User: The target is a bacterial HPr family phosphocarrier protein: MRAATTTIVNRLGLHARPAMTFVEEASRFIAEITVRKCCEGETVDGKSILQMLMLAGTCGTLIEITADGTDENDALAALVRLVELRFGEDE

The starting binder is this nanobody: QVQLVESGGGLVQAGGSLRLSCVVSGSFARFIYVGWYRQAPGKQRELVAAIDGDDNTAYVDSVKGRFTISKDNAKKTVYLQMNSLKPEDTADYFCNLVYRDGDLPEVWGQGTQVTVSS

The predicted pose of the binder on its target:
């Protein structure tokens, strides 16, 4: 099991499109993926679009991504990178 | 030209129930979710409950056990059954539909007011 923290940096935060992009990327991996707002929030399933939407992460929110499985390191690296790249949004 | 029309709001005493309806005129397929948002005076609009095409659902903690979202594909309608209503539930309630196809705009209804008196 591995965890990393990262900050949501796109202006609109974790709205429908970024949430879908995250879930699609996470679903490529065998590892279980969970996400929470640092460091007091309930965890959500990173492979569930509806749970990711309920996280309500805004720009500037620090999140913790946890990956647990055979490909946990690759999964974590890919998902942190996706967040750092603003889920592919220009701002 | 997809439109969402909400109905079912009103004035109700605390502890009461209301059922909101959101009728979709247009495509009711290939969406990320249909959701119910609410906005109280002076507050930001917040997602309350959501349902996807496979009937998976999610709720914010403040409404779990009291609200139930469901849909009827044949009627292109999404429902929010609201039980055990509290004054804190007073808000405008909006239906929102977001398609998987990013070229299609997300769609909002005009809202329906729910007022819960103590």
């Amino acid at each position: 099991m591995r965890a990393a923290t990262t900050t949501i940096v796109n202006r609109l935060g974790l709205h429908a499109r970024p949430a879908m992009t995250f879930v699609e990327e996470a679903s490529r991996f065998i590892a279980e993926i969970t996400v929470r707002k640092c460091c007091e929030g309930e965890t959500v399933d990173g492979k569930s679009i509806l749970q990711m939407l309920m996280l309500a992460g805004t720009c500037g929110t620090l999140i913790e991504i946890t990956a647990d499985g055979t490909d946990e390191n690759d999964a974590l690296a890919a998902l942190v990178r996706l967040v750092e790249l603003r889920f592919g949004e220009d701002e | 030209q997809v439109q969402l029309v909400e109905s079912g709001g009103g004035l109700v005493q605390a502890g009461g129930s209301l059922r909101l309806s959101c009728v979709v005129s247009g495509s009711f397929a290939r969406f990320i979710y249909v959701g119910w948002y609410r906005q109280a005076p002076g507050k930001q609009r917040e997602l309350v409950a959501a349902i996807d095409g496979d009937d998976n659902t999610a709720y914010v903690d403040s409404v779990k056990g009291r609200f139930t979202i469901s849909k009827d594909n044949a009627k292109k309608t999404v429902y929010l059954q609201m039980n055990s209503l509290k004054p804190e539930d007073t808000a405008d309630y909006f239906c929102n539909l977001v398609y998987r196809d990013g070229d299609l705009p997300e769609v909002w209804g005009q809202g329906t007011q729910v007022t819960v008196s103590s």

How does it sit on the target?

Advisor: All structures and binding effects here are inferred by computation, not observed. Numbering is sequential along each chain, without an antibody scheme.

The binder's Ile32 and Tyr33 in CDR1, framework Leu47, and Asp52 and Ala58 in CDR2 cover a hydrophobic helical surface formed by target Met20, Ile49, Leu50, Leu53 and Met54. CDR3 rests against target Ala16 and makes backbone hydrogen bonds to Arg17. Binder Asp61 lies near another negative charge, target Glu42.

User: What does D52E+A58P do?

Advisor: It ranks far lower, so the starting design remains the baseline. Both CDR2 residues originally touch target Leu50, and the mutant has no reliable pose. Proline may distort the backbone, but neither mutation is tested alone.

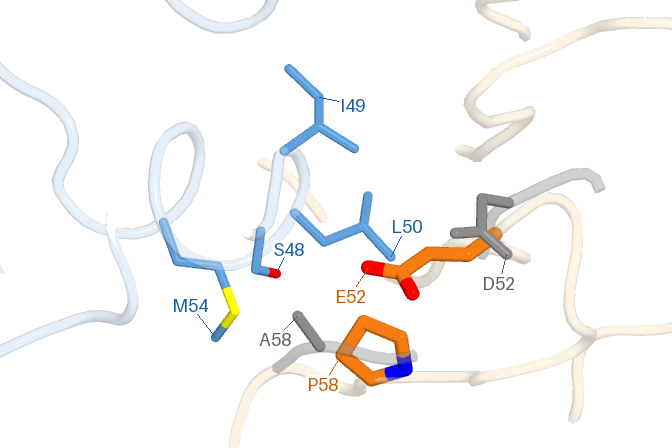
D52E+A58P near target Leu50 and Met54, with old side chains gray, new ones orange and target residues blue. Throughout, dashed lines are the polar contacts of just the one model drawn; the text counts only contacts that most of the models share.

User: And P105E in CDR3?

Advisor: It is expected to enhance affinity and becomes the baseline. Neither residue steadily touches the target, so removing proline may act by letting the loop rearrange. Binder Arg100 gains a salt bridge to target Glu24, Leu104 a backbone hydrogen bond to target Arg17, and Tyr33 a contact with target Ile49. The like-charge pairing disappears, as do contacts made by binder Val98 and Tyr99.

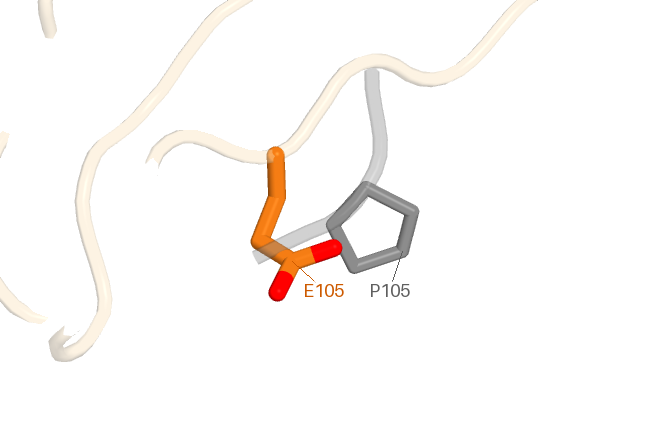
P105E, with the old binder overlaid on the new pose.

User: What about A50Y+Y59V?

Advisor: The predicted effect is strongly negative, and the pair is dropped. In CDR2, Ala50 grazes target Leu50 and Met54, and Tyr59 grazes Met54. The mutant finds no dependable pose, possibly because tyrosine needs more room than alanine leaves.

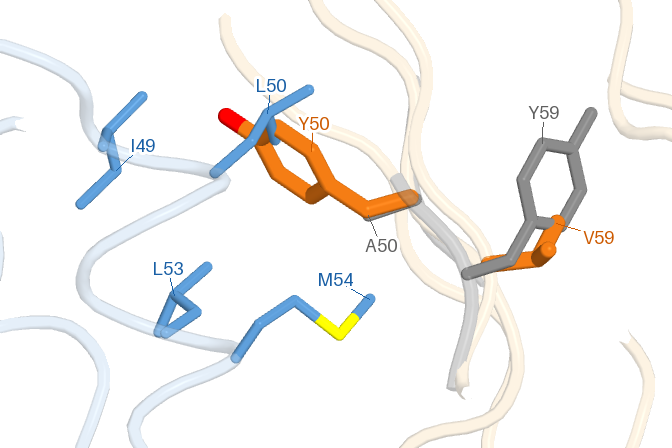
A50Y+Y59V overlaid on the earlier pose, near target Leu50 and Met54.

User: How does A29S fare?

Advisor: Its rank is essentially unchanged, and the baseline stays. This CDR1 position makes no lasting target contact with or without the hydroxyl.

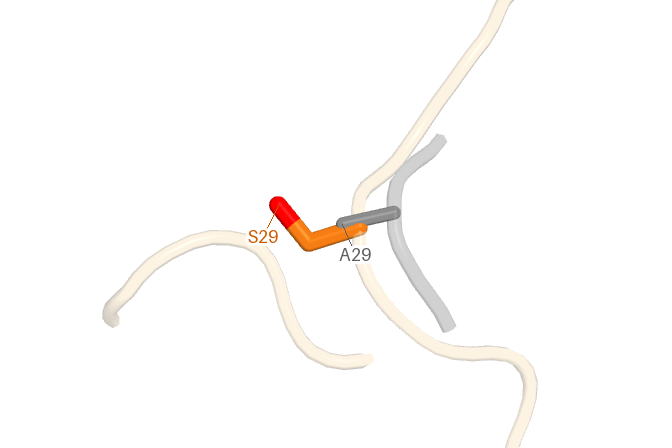
A29S, with no target residue close enough to show.

User: What happens with R100V?

Advisor: The predicted effect is about neutral, so Arg100 stays. Valine gives up the salt bridge to target Glu24 without replacing it, suggesting that this charge pair contributes little overall.

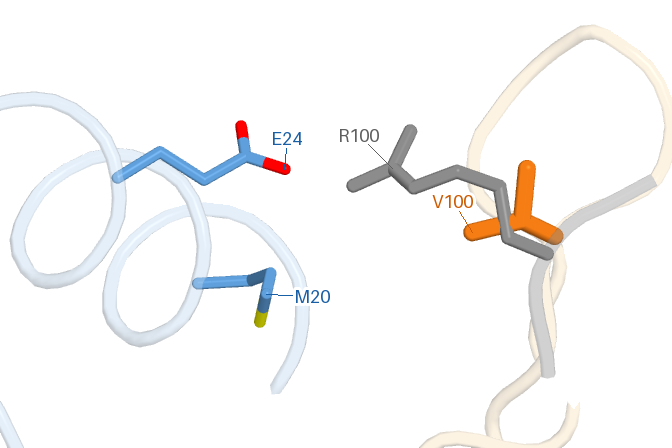
R100V beside target Met20 and Glu24.

User: And A50R+Y59W?

Advisor: This candidate underperforms badly in silico and is discarded. Light contacts with target Leu50 and Met54 give way to an uncertain pose. Both side chains grow, and arginine brings charge to a hydrophobic patch, so either could be responsible.

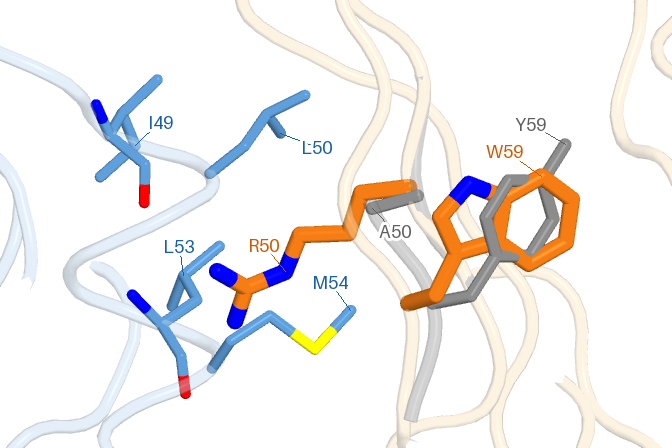
A50R+Y59W overlaid on the earlier pose, near target Leu50 and Met54.

User: What does R100N+L104Q do to CDR3?

Advisor: It is expected to reduce affinity sharply and is not kept. Beforehand, Arg100 pairs with target Glu24, and Leu104 lies against target Arg17 and Met20. Afterwards, no pose is trustworthy. Since R100V is tolerated, replacing the hydrophobic leucine is the likelier cause, though asparagine could also matter.

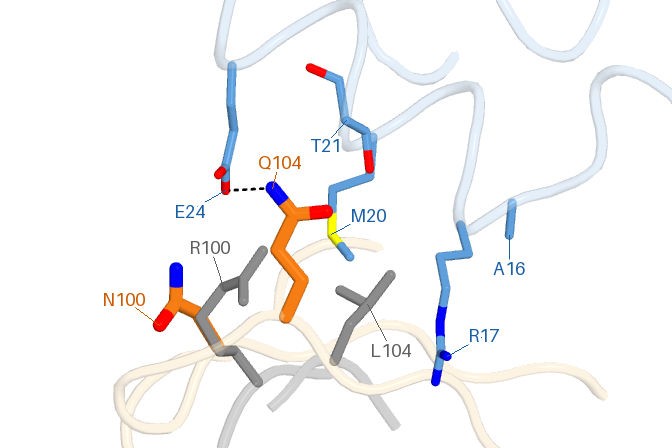
R100N+L104Q near target Arg17, Met20 and Glu24.

User: How about A50Y+E106L?

Advisor: It ranks far lower, leaving the baseline intact. Binder Ala50 only brushes target Leu50 and Met54, as CDR3 Glu106 does target Ala16, yet the mutant cannot be placed reliably. Crowding at position 50 is again plausible.

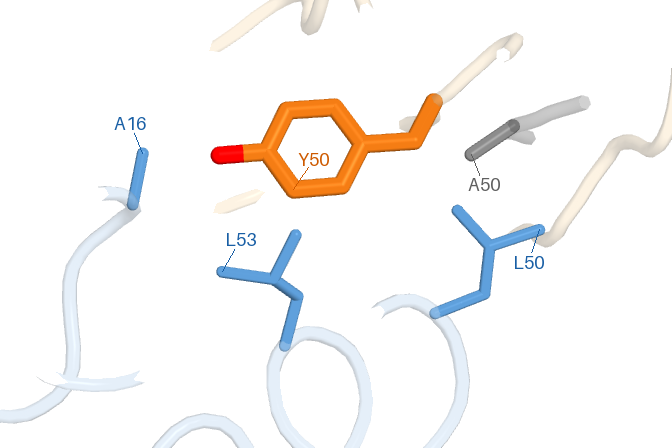
A50Y with target Ala16, Leu50 and Leu53.

User: And A50R+I51V?

Advisor: The predicted effect is strongly negative, so neither is retained. Both CDR2 residues start at the edge of target Leu50, and the mutant has no convincing pose. I51V removes just one carbon, which makes the bulky, charged arginine the main suspect.

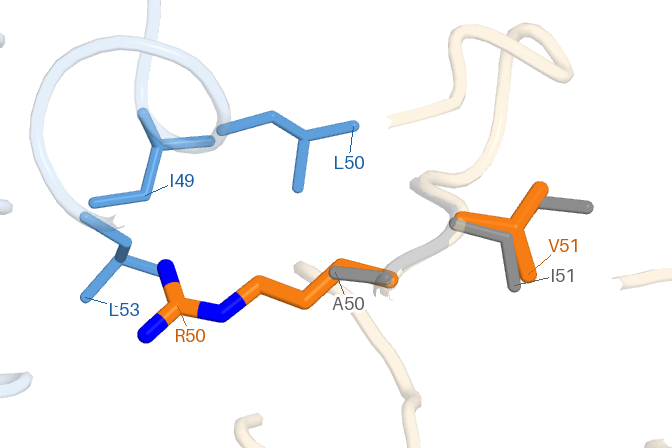
A50R+I51V overlaid on the earlier pose, near target Ile49, Leu50 and Leu53.

User: What comes of Y33G+L104F?

Advisor: It underperforms in silico and is set aside. Glycine loses the packing of Tyr33 against target Ile49, Leu50 and Leu53. Phe104 keeps the backbone hydrogen bond to target Arg17 and the Met20 contact, but its packing shifts from Arg17 to Glu24. Binder Val60 and Glu106 gain contacts, which apparently fail to compensate.

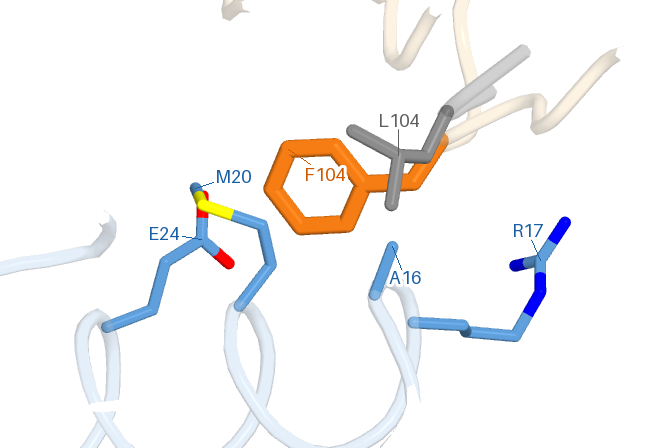
L104F beside target Arg17, Met20 and Glu24.

User: What about Y33I+Y59F?

Advisor: It outperforms in silico and becomes the baseline. Ile33 keeps the contacts with target Ile49, Leu50 and Leu53, whose aliphatic side chains may suit it, while Phe59 still only skims target Met54. Binder Val98 regains target Ala16, and Glu106 hydrogen-bonds to target His15 and meets Arg17, although binder Leu104 loses its backbone hydrogen bond. Neither mutation can be credited alone.

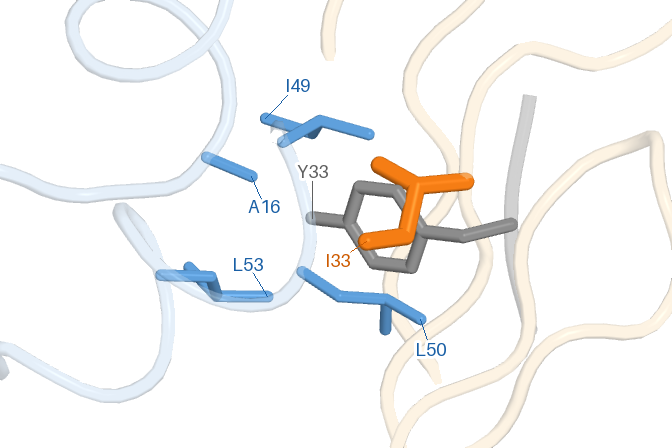
Y33I among target Ala16, Ile49, Leu50 and Leu53.

User: And D52I+E106N?

Advisor: This candidate ranks higher and is carried forward. Ile52 reaches target Ile49 as well as Leu50, plausibly a better match for them than charged aspartate. Asn106 keeps contact with target Arg17 but gives up the hydrogen bonds to His15 and the Ala16 and Arg17 backbone.

Binder Ile33 trades target Leu50 for Ala16 and Met20, framework Tyr37 gains target His15, and Leu47 loses target Met54. The gain belongs to the pair of mutations.

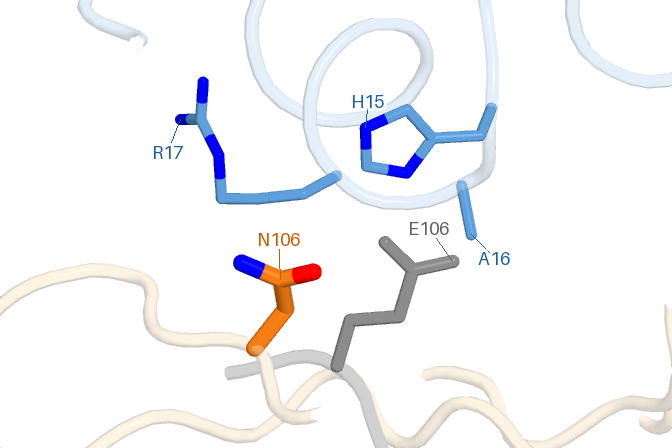
E106N beside target His15, Ala16 and Arg17.

User: How does A58S+L104Y fare?

Advisor: It is expected to reduce affinity, so the baseline holds. Position 58 stays marginal to the interface. Tyr104 keeps target Met20 but exchanges Arg17 and Thr21 for Glu24. Phenylalanine shifts similarly, hinting that aromatic rings fit here less well than leucine.

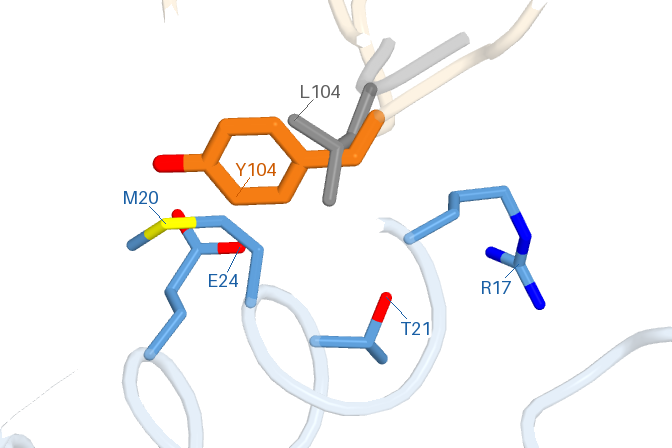
L104Y near target Arg17, Met20, Thr21 and Glu24.

User: What does I52D+R100Y do?

Advisor: It ranks far lower and is dropped. Asp52 loses target Ile49 and hardly reaches Leu50, while Tyr100 cannot form the salt bridge to target Glu24. Binder Ile33 and Arg45 also lose contacts. Given the neutral R100V, lost hydrophobic packing seems more important than the lost bridge, though tyrosine may carry its own cost.

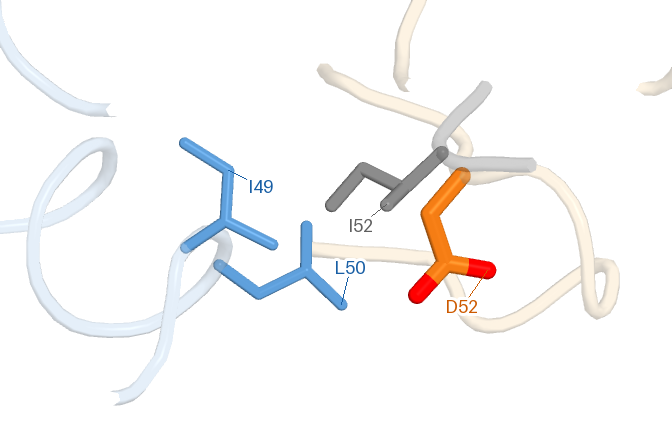
I52D beside target Ile49 and Leu50.

User: And A50Y alone?

Advisor: The predicted effect is strongly negative, and Ala50 stays. Where alanine just grazes target Leu53, tyrosine presses against Leu50 and Leu53 and hydrogen-bonds to the Leu50 backbone. However, binder Arg45, Leu47 and Leu104 lose target Leu12, Leu53 and Thr21, respectively. The larger residue probably gains its local contacts by displacing the wider interface.

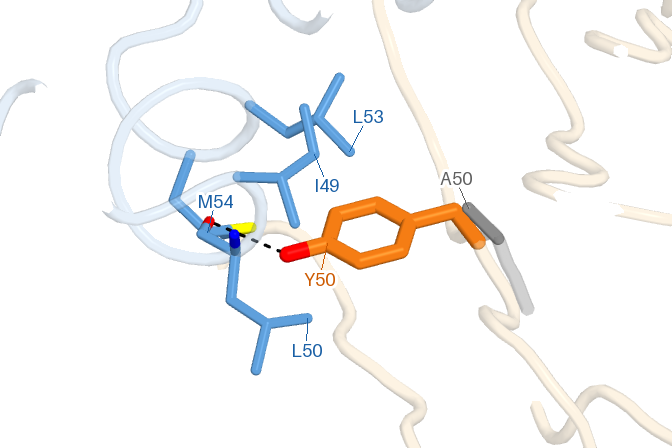
A50Y among target Ile49, Leu50, Leu53 and Met54.

User: What about V98M+L104G?

Advisor: It underperforms by a wide margin in silico and is not adopted. Met98 keeps target Ala16 but swaps Arg17 for Met20, while Gly104 abandons target Arg17, Met20 and Thr21. The salt bridge to target Glu24 also disappears. Removing leucine may leave CDR3 poorly anchored, although that effect is not isolated.

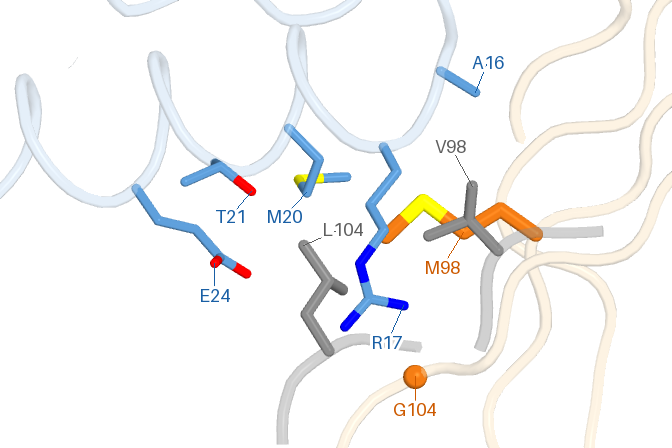
V98M+L104G near target Ala16, Arg17, Met20 and Thr21.

User: Which design comes out best?

Advisor: The best carries Y33I+D52I+Y59F+P105E+E106N. It ranks far higher than the start, and its interface is predicted with confidence.

Its sequence is: QVQLVESGGGLVQAGGSLRLSCVVSGSFARFIIVGWYRQAPGKQRELVAAIIGDDNTAFVDSVKGRFTISKDNAKKTVYLQMNSLKPEDTADYFCNLVYRDGDLENVWGQGTQVTVSS

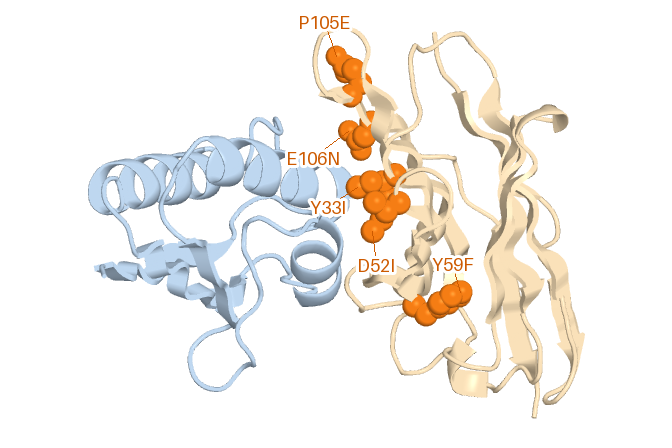
The final complex, with the target pale blue, the binder pale orange and mutated side chains as orange spheres.

User: What does this target want from a binder?

Advisor: The predictions favor aliphatic side chains against its helices: binder Ile33 and Ile52 around target Ile49, Ile32 on target Met20, and Leu47 on target Leu53. In CDR3, Val98 and Leu104 cover target Ala16, Arg17, Met20 and Thr21. Framework Tyr37, Gln44, Arg45 and Trp108 extend the interface to the target's loops at Leu12, His15, Thr58 and Cys59.

Glutamate is favored over proline at binder position 105, apparently indirectly, while the Arg100 salt bridge seems dispensable. Position 50 is best kept small, since every candidate with tyrosine or arginine there ranks far lower. On the less certain evidence of paired mutations, the predictions also disfavor glycine at 33, acidic residues at 52, and glycine, glutamine or aromatic rings at 104.